Q: Which surface of the target, small ribosomal subunit protein bS6, does this minibinder cover?

Target sequence: MAKYETMLITSAALDEEATAALVGKFKTLIENNGTIDSIDEWGKRRLAYPINDEEEGVYTVINFTSEPSFPAELDRVYKITEGVMRSLIVAHEE

Starting binder: GRATLRATRVRPVVGDPDGERFLVRLINPDPANLRILARFLGIDPEAVTDQFLARRSGPNRLRLRPLDADEEHSRLVDVENLDAEVEFTIDQ

Predicted complex (target, then binder):
Amino acid sequence: MAKYETMLITSAALDEEATAALVGKFKTLIENNGTIDSIDEWGKRRLAYPINDEEEGVYTVINFTSEPSFPAELDRVYKITEGVMRSLIVAHEE
Amino acid sequence: GRATLRATRVRPVVGDPDGERFLVRLINPDPANLRILARFLGIDPEAVTDQFLARRSGPNRLRLRPLDADEEHSRLVDVENLDAEVEFTIDQ
């Protein structure tokens, strides 16, 4: 088991219910493959550069623990899921 | 202006095809230095955060970009101490 941090930026065009459902999908995926250590909802923030003509995004940061094989699957699912504008997964070095 | 910024290195980025990218998190950044950094990156100061994507671009250089930006928006910074803490200087 190793520790990871993921950040996802979802479209601000989604309403609150759609955002919660989208983020919830990833929370469930992580919980099925490991343990969520913390969730930090940064909320709607201005983007440094527009993405697909959107100037804001909704930021969610999740710290989790899983087997090393899982983060690649999470990354794959992020990249095929509509509404995910940006995603990042980093490994903690300790 | 000129700014010197310290950051911790949070790495590695999963799924990076070259294994070169990592996250940096700024340490107690002074607001004036954040404004200089925002101008250097060409972004609205209200959009700046304490976290950035970086990749090594030489022994003492990083390409630095906002989390939500593509590589084309990255800028070179000179750095010291790339291993544990990163110190970079912007002279713009």
């Amino acid at each position: 088991m190793a520790k990871y941090e993921t950040m996802l930026i979802t479209s601000a065009a989604l309403d609150e219910e759609a955002t919660a459902a989208l983020v919830g999908k990833f929370k469930t995926l992580i919980e099925n493959n490991g343990t969520i250590d913390s969730i930090d909802e940064w909320g709607k923030r201005r983007l440094a550069y527009p993405i697909n003509d959107e100037e804001e995004g909704v930021y969610t940061v999740i710290n989790f623990t899983s087997e090393p094989s899982f983060p690649a699957e999470l990354d794959r699912v992020y990249k095929i899921t509509e509404g995910v504008m940006r995603s990042l997964i980093v490994a903690h070095e300790e | 202006g000129r700014a010197t910024l310290r950051a911790t290195r949070v790495r590695p980025v999963v799924g990076d095809p070259d294994g070169e990218r990592f996250l940096v998190r700024l340490i107690n950044p002074d607001p004036a230095n954040l404004r200089i950094l925002a101008r250097f990156l060409g972004i609205d100061p209200e959009a700046v955060t304490d976290q950035f994507l970086a990749r090594r671009s030489g022994p003492n250089r990083l390409r630095l970009r906002p989390l939500d930006a593509d590589e084309e928006h990255s800028r070179l910074v000179d750095v010291e101490n790339l291993d544990a803490e990163v110190e970079f200087t912007i002279d713009q």

A: It covers a face of the target's β-sheet and an adjoining loop. Binder P12 and V14 make backbone hydrogen bonds to target A91 and I89, while binder R25, Q51 and L67 meet target E5, W42 and M7. Binder D44 and D70 pair with target R46 and R86, and several binder residues gather around A48 and Y49 in the target loop. All structures and outcomes here are computed predictions, with no binding measured.

Q: Is the replacement L67V predicted to strengthen or weaken binding?

A: It is predicted to strengthen it greatly, giving the best design so far. Either side chain in this binder loop rests against target M7. With valine, binder D68 trades its packing against target L47 and A48 for a hydrogen bond to target Y59, and binder R11 reaches target E5 and V90. The shorter side chain may let the loop settle better.

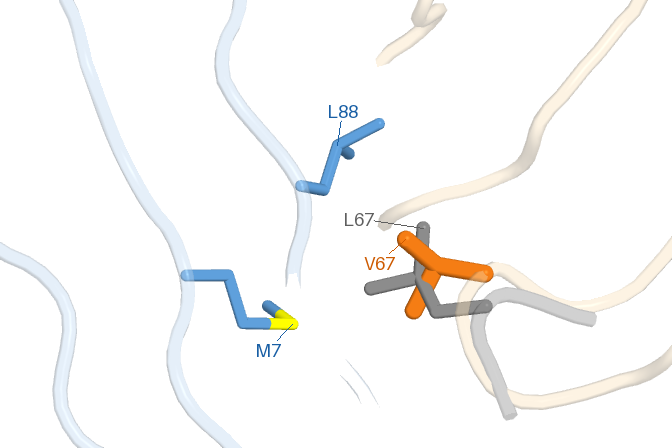
L67V beside target M7 and L88, with the old side chain gray, the new one orange and target residues blue. Here and below, any dashes link polar atoms that lie close in one sampled model; only those that persist from model to model count as bonds in the text.

Q: Does Q51L improve binding, or is it a liability?

A: It's a predicted liability, so glutamine stays. Leucine on the binder's third strand still touches target W42, and binder D68 gains contact with target A48. The contacts don't explain the decline, though this site may prefer a polar group.

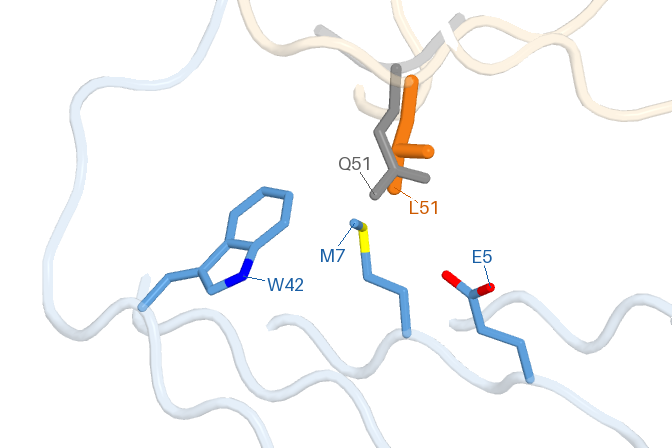
Q51L with target E5, M7 and W42.

Q: Is L5F+R11V+N81R something I'd regret ordering?

A: No, predicted binding improves, and all three carry forward. Binder loop position 11 gives up a salt bridge to target E5 and packing on V90, and takes over binder P12's backbone hydrogen bond to target A91. Binder V10 now meets target V90, while binder V14 leaves target Y4 and V90. Strand positions 5 and 81 have no lasting target contact, but this step cannot assign the credit.

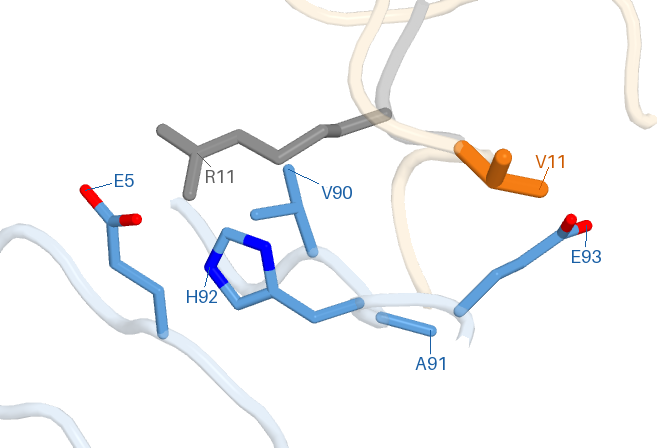
R11V with target E5, V90, A91, H92 and E93.

Q: Briefly, what is the expected effect of R25E+Q51S+D68A+H73N?

A: It is expected to diminish binding sharply, and is dropped. The variant cannot be placed reliably, so its contacts are unknown. Beforehand, binder R25 pairs with target E5, Q51 and H73 touch target W42 and Y49, and D68 hydrogen-bonds to target A48 and Y59. Charge repulsion at target E5 and the removal of the aspartate are both plausible causes.

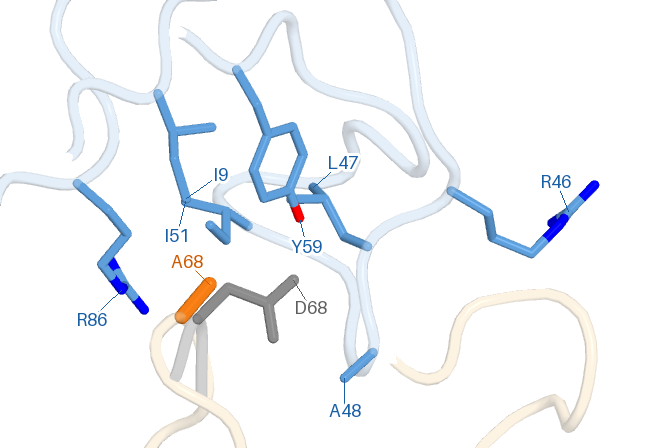
D68A laid onto the earlier design's pose, with target residues including L47, A48, Y59 and R86.

Q: What binding outcome should I expect from L41S+E46Y+D50N+D68S?

A: Much weaker binding is predicted, so none is kept. Again, no dependable bound arrangement emerges. Binder L41 ordinarily bonds to target Y49 through its backbone, while binder E46 and D50 only graze target R45 and W42. Like the previous step, this one removes binder D68, which suggests that its hydrogen bonds matter without isolating them.

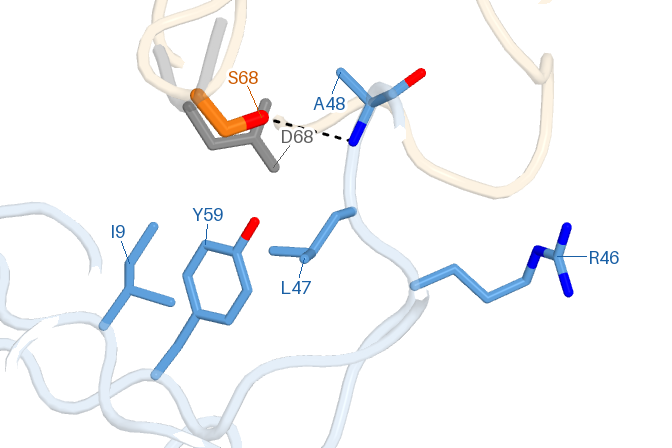
D68S with target I9, R46, L47, A48 and Y59.

Q: Suppose I claim that H73V binds better than the best design so far. Agree or disagree?

A: Disagree; it is predicted to bind far worse, and histidine stays. Valine in this loop still touches target Y49, but that tyrosine loses its hydrogen bond to binder L41's backbone and its packing with binder A69. The histidine ring may hold it in place for those partners.

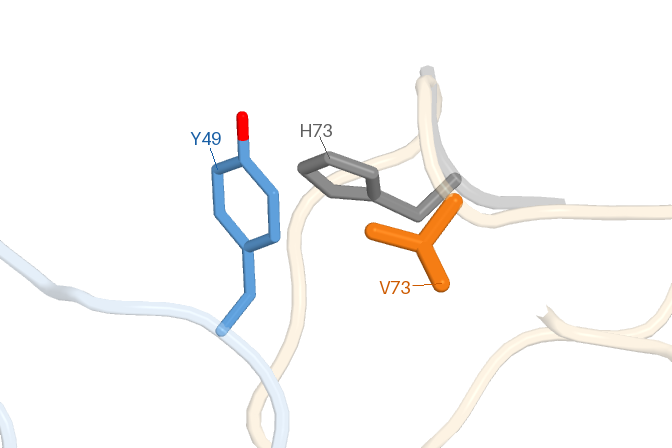
H73V beside target Y49.

Q: Should A69W strengthen or weaken binding?

A: It is predicted to weaken it greatly, so alanine remains. Tryptophan extends this loop position's reach from target Y49 to P50 and I51, and binder P12 and D68 also gain contacts. Those additions don't explain the result; perhaps the large ring fits against the target loop only with strain.

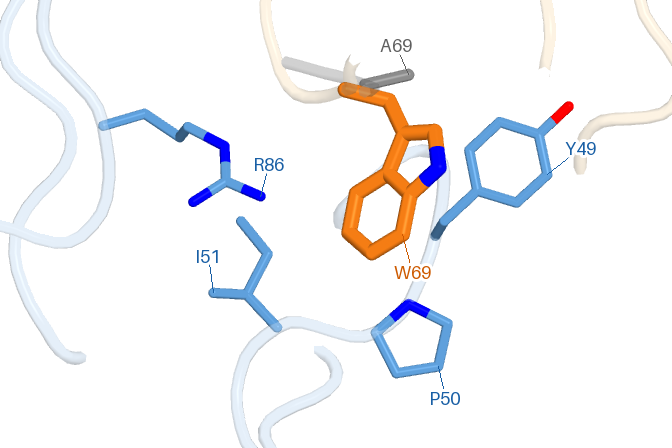
A69W with target Y49, P50, I51 and R86.

Q: Is V67L an improvement or a liability?

A: A large predicted liability, so valine is retained. Contact with target M7 persists, but binder D68 loses its hydrogen bond to target Y59, instead touching target A48 and bonding to the backbone of Y49. This mirrors the first step and supports the idea that side-chain size here positions the neighbouring aspartate.

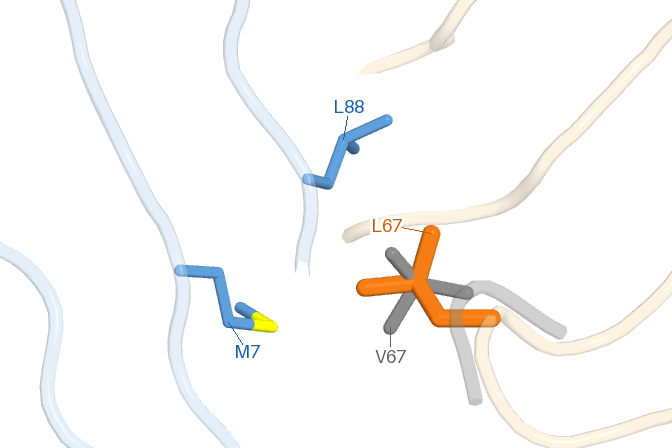
V67L with target M7 and L88.

Q: Would I regret ordering V11R+L26A+D70E?

A: Probably; modelled binding gets worse, and the set is discarded. Binder R11 recovers target E5 and V90 but loses the backbone bond to A91. Binder E70 keeps the salt bridge to target R86 and adds packing. Position 26, on the second strand, makes no persistent target contact, though alanine could loosen the binder's fold. Their effects cannot be separated.

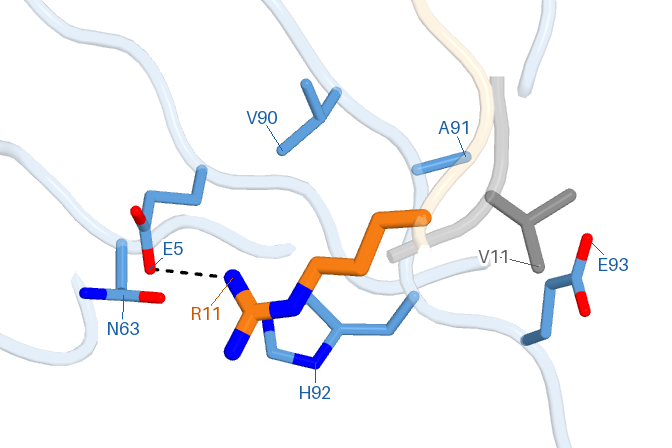
V11R with target residues including E5, V90 and A91.

Q: In short, what effect is expected from R21L+E46V+V48I+F52L?

A: It is expected to enhance binding, and becomes the best design so far. Where binder E46 only brushes target R45, valine lies against target R46, plausibly along its nonpolar stem, displacing binder D44's packing. In the same loop, I48 keeps the backbone bond to target R45, while strand positions 21 and 52 stay off the interface. Binder R9 gains a hydrogen bond to target H92, and binder V11 packs against target V90 and A91. No single replacement can claim the gain.

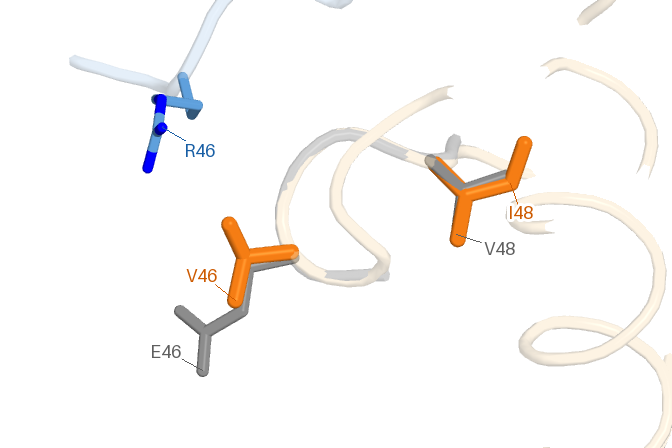
E46V+V48I with target R46.

Q: What is the likely outcome of Q51R+L53I+V67L?

A: Greatly diminished binding is predicted, so nothing carries forward. Binder R51 keeps target W42 and adds a salt bridge to E5, but binder I53 nearly loses target L88. Although L67 still meets target M7, binder D68 shifts its packing from target Y59 to L47 and A48. V67L is unfavourable alone, so it may account for much of this.

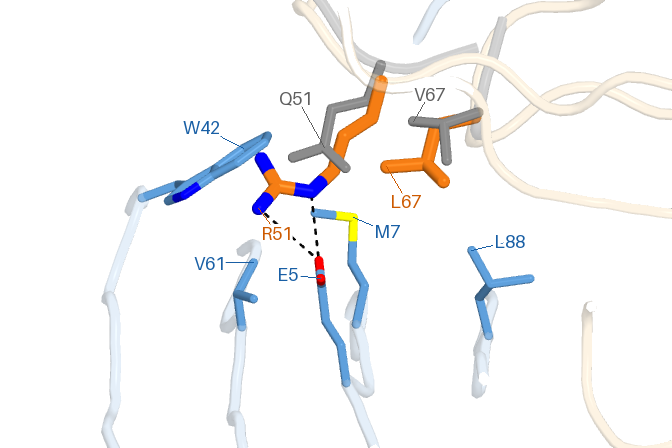
Q51R+V67L with target E5, M7, W42, V61 and L88.

Q: Claim: R9E+D44S+Q51D+P66V beats the best design so far. Do you agree?

A: No; it is computed to bind far worse, with no trustworthy placement, and is set aside. The original binder residues hydrogen-bond to target H92, pair with R46, and touch W42 and A48, respectively. Losing a salt bridge and putting an acid near target E5 could both contribute.

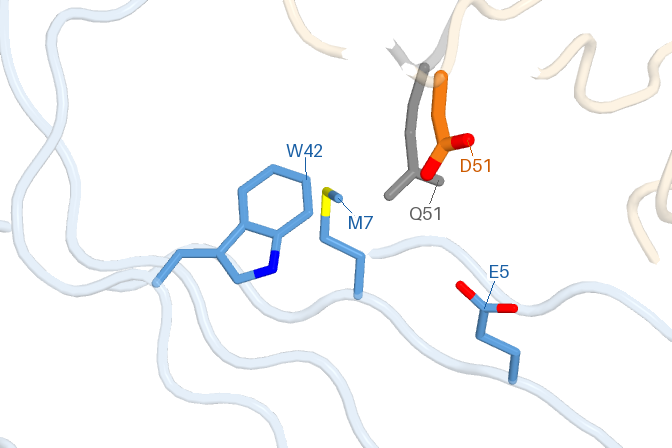
Q51D laid onto the earlier design's pose, with target E5, M7 and W42.

Q: Is T49I predicted to strengthen or weaken binding?

A: It is predicted to weaken it severely, so threonine stays. This loop residue rests against target W42, and with isoleucine the binder's position becomes uncertain. Threonine's hydroxyl or smaller size may support the loop's shape, but the contacts cannot settle that.

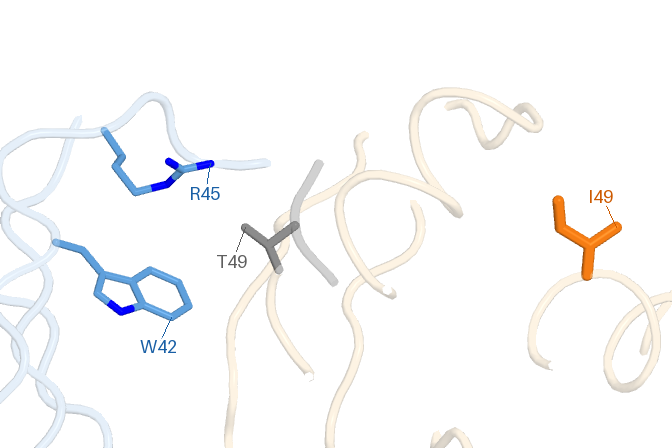
T49I laid onto the earlier design's pose, with target W42 and R45.

Q: Does I48R+A69S+D70V help binding or hurt it?

A: It hurts predicted binding badly and is not kept. Binder R48 touches target W42, but loses the backbone bond to target R45 and brings a like charge close to it. Binder V70 cannot form the salt bridge to target R86, while S69 still meets target Y49. Both charge changes seem ill suited to this arginine-rich surface.

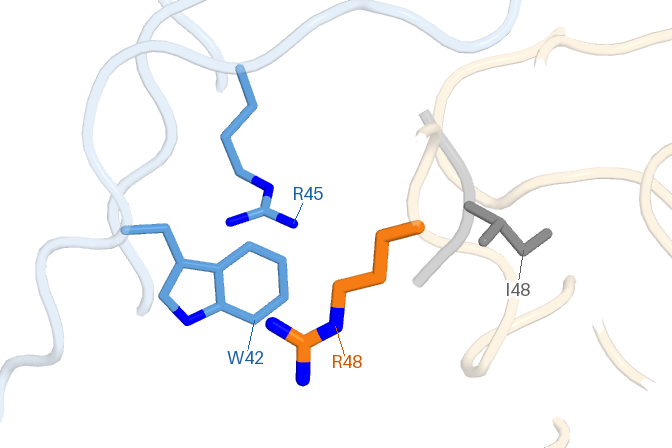
I48R with target W42 and R45.

Q: Is R9A an order I'd regret?

A: Probably; predicted binding gets worse, so arginine remains. Alanine loses the hydrogen bond to target H92. Along the same binder loop, V11 leaves target V90, P12 loses its backbone bond to target A91, and V14 leaves target Y4, although V10 picks up target V90. The arginine may help align this stretch.

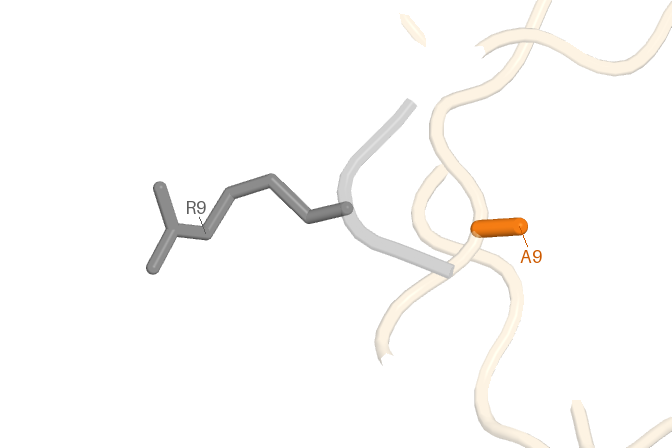
R9A with the old binder laid onto the new pose and no target residue near enough to draw.

Q: For a short report, what is the expected effect of L41Y?

A: Essentially none is expected, and leucine stays. This residue in the binder's first helix hydrogen-bonds to target Y49 through its backbone in both versions, which may explain the tolerance.

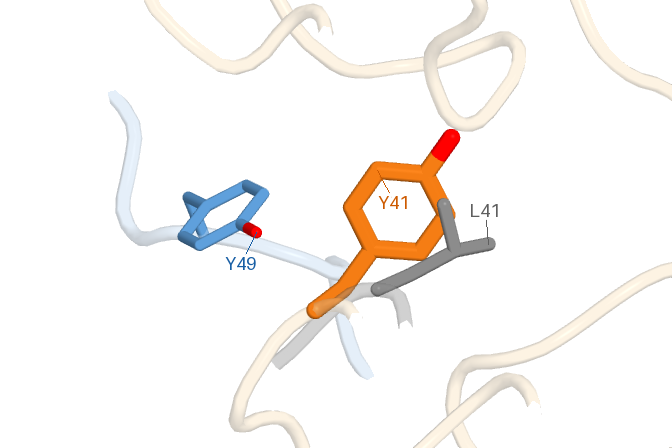
L41Y beside target Y49.

Q: What binding outcome is expected from Q51H?

A: Predicted binding is about unchanged, so glutamine is kept. Histidine retains target W42 and adds a hydrogen bond to E5 and packing on M7. Meanwhile, binder V14 and D68 lose packing against target A91 and Y59, possibly offsetting those gains.

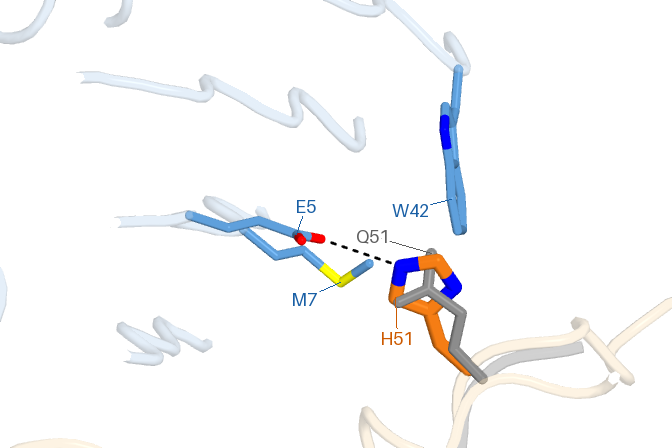
Q51H with target E5, M7 and W42.

Q: Which design comes out best overall?

A: The one combining L67V, L5F+R11V+N81R and R21L+E46V+V48I+F52L. It is predicted to bind far better than the start, with a confidently modelled interface.

Final binder: GRATFRATRVVPVVGDPDGELFLVRLINPDPANLRILARFLGIDPVAITDQLLARRSGPNRLRLRPVDADEEHSRLVDVERLDAEVEFTIDQ

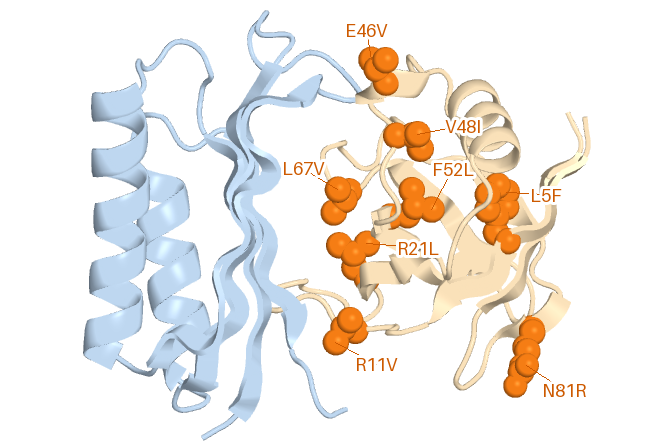
The whole final complex, with the target pale blue, the binder pale orange and side chains that differ from the start as orange spheres.

Q: What does this target want from a binder?

A: The predictions favor valine over leucine at binder position 67, against target M7, beside a D68 that hydrogen-bonds to target A48 and Y59. Around target Y49 they favor a small alanine at binder position 69 and histidine at 73. Against target W42 they favor threonine at 49 and a polar glutamine or histidine at 51.

Along the target's final strand, the favored binder pairs backbones through P12 and V14, packs with V11 and V13, and reaches target H92 with R9. It also matches charges, with binder D44 and D70 facing target R46 and R86, and binder R25 facing target E5, although those pairs are changed only in combined steps.

The predictions argue against bulk at 67 or 69, against aliphatic replacements at 49, 51 or 73, and more tentatively against positive charge near target R45. Keeping or adding a local contact is not enough if the surrounding hydrogen bonds and fit suffer.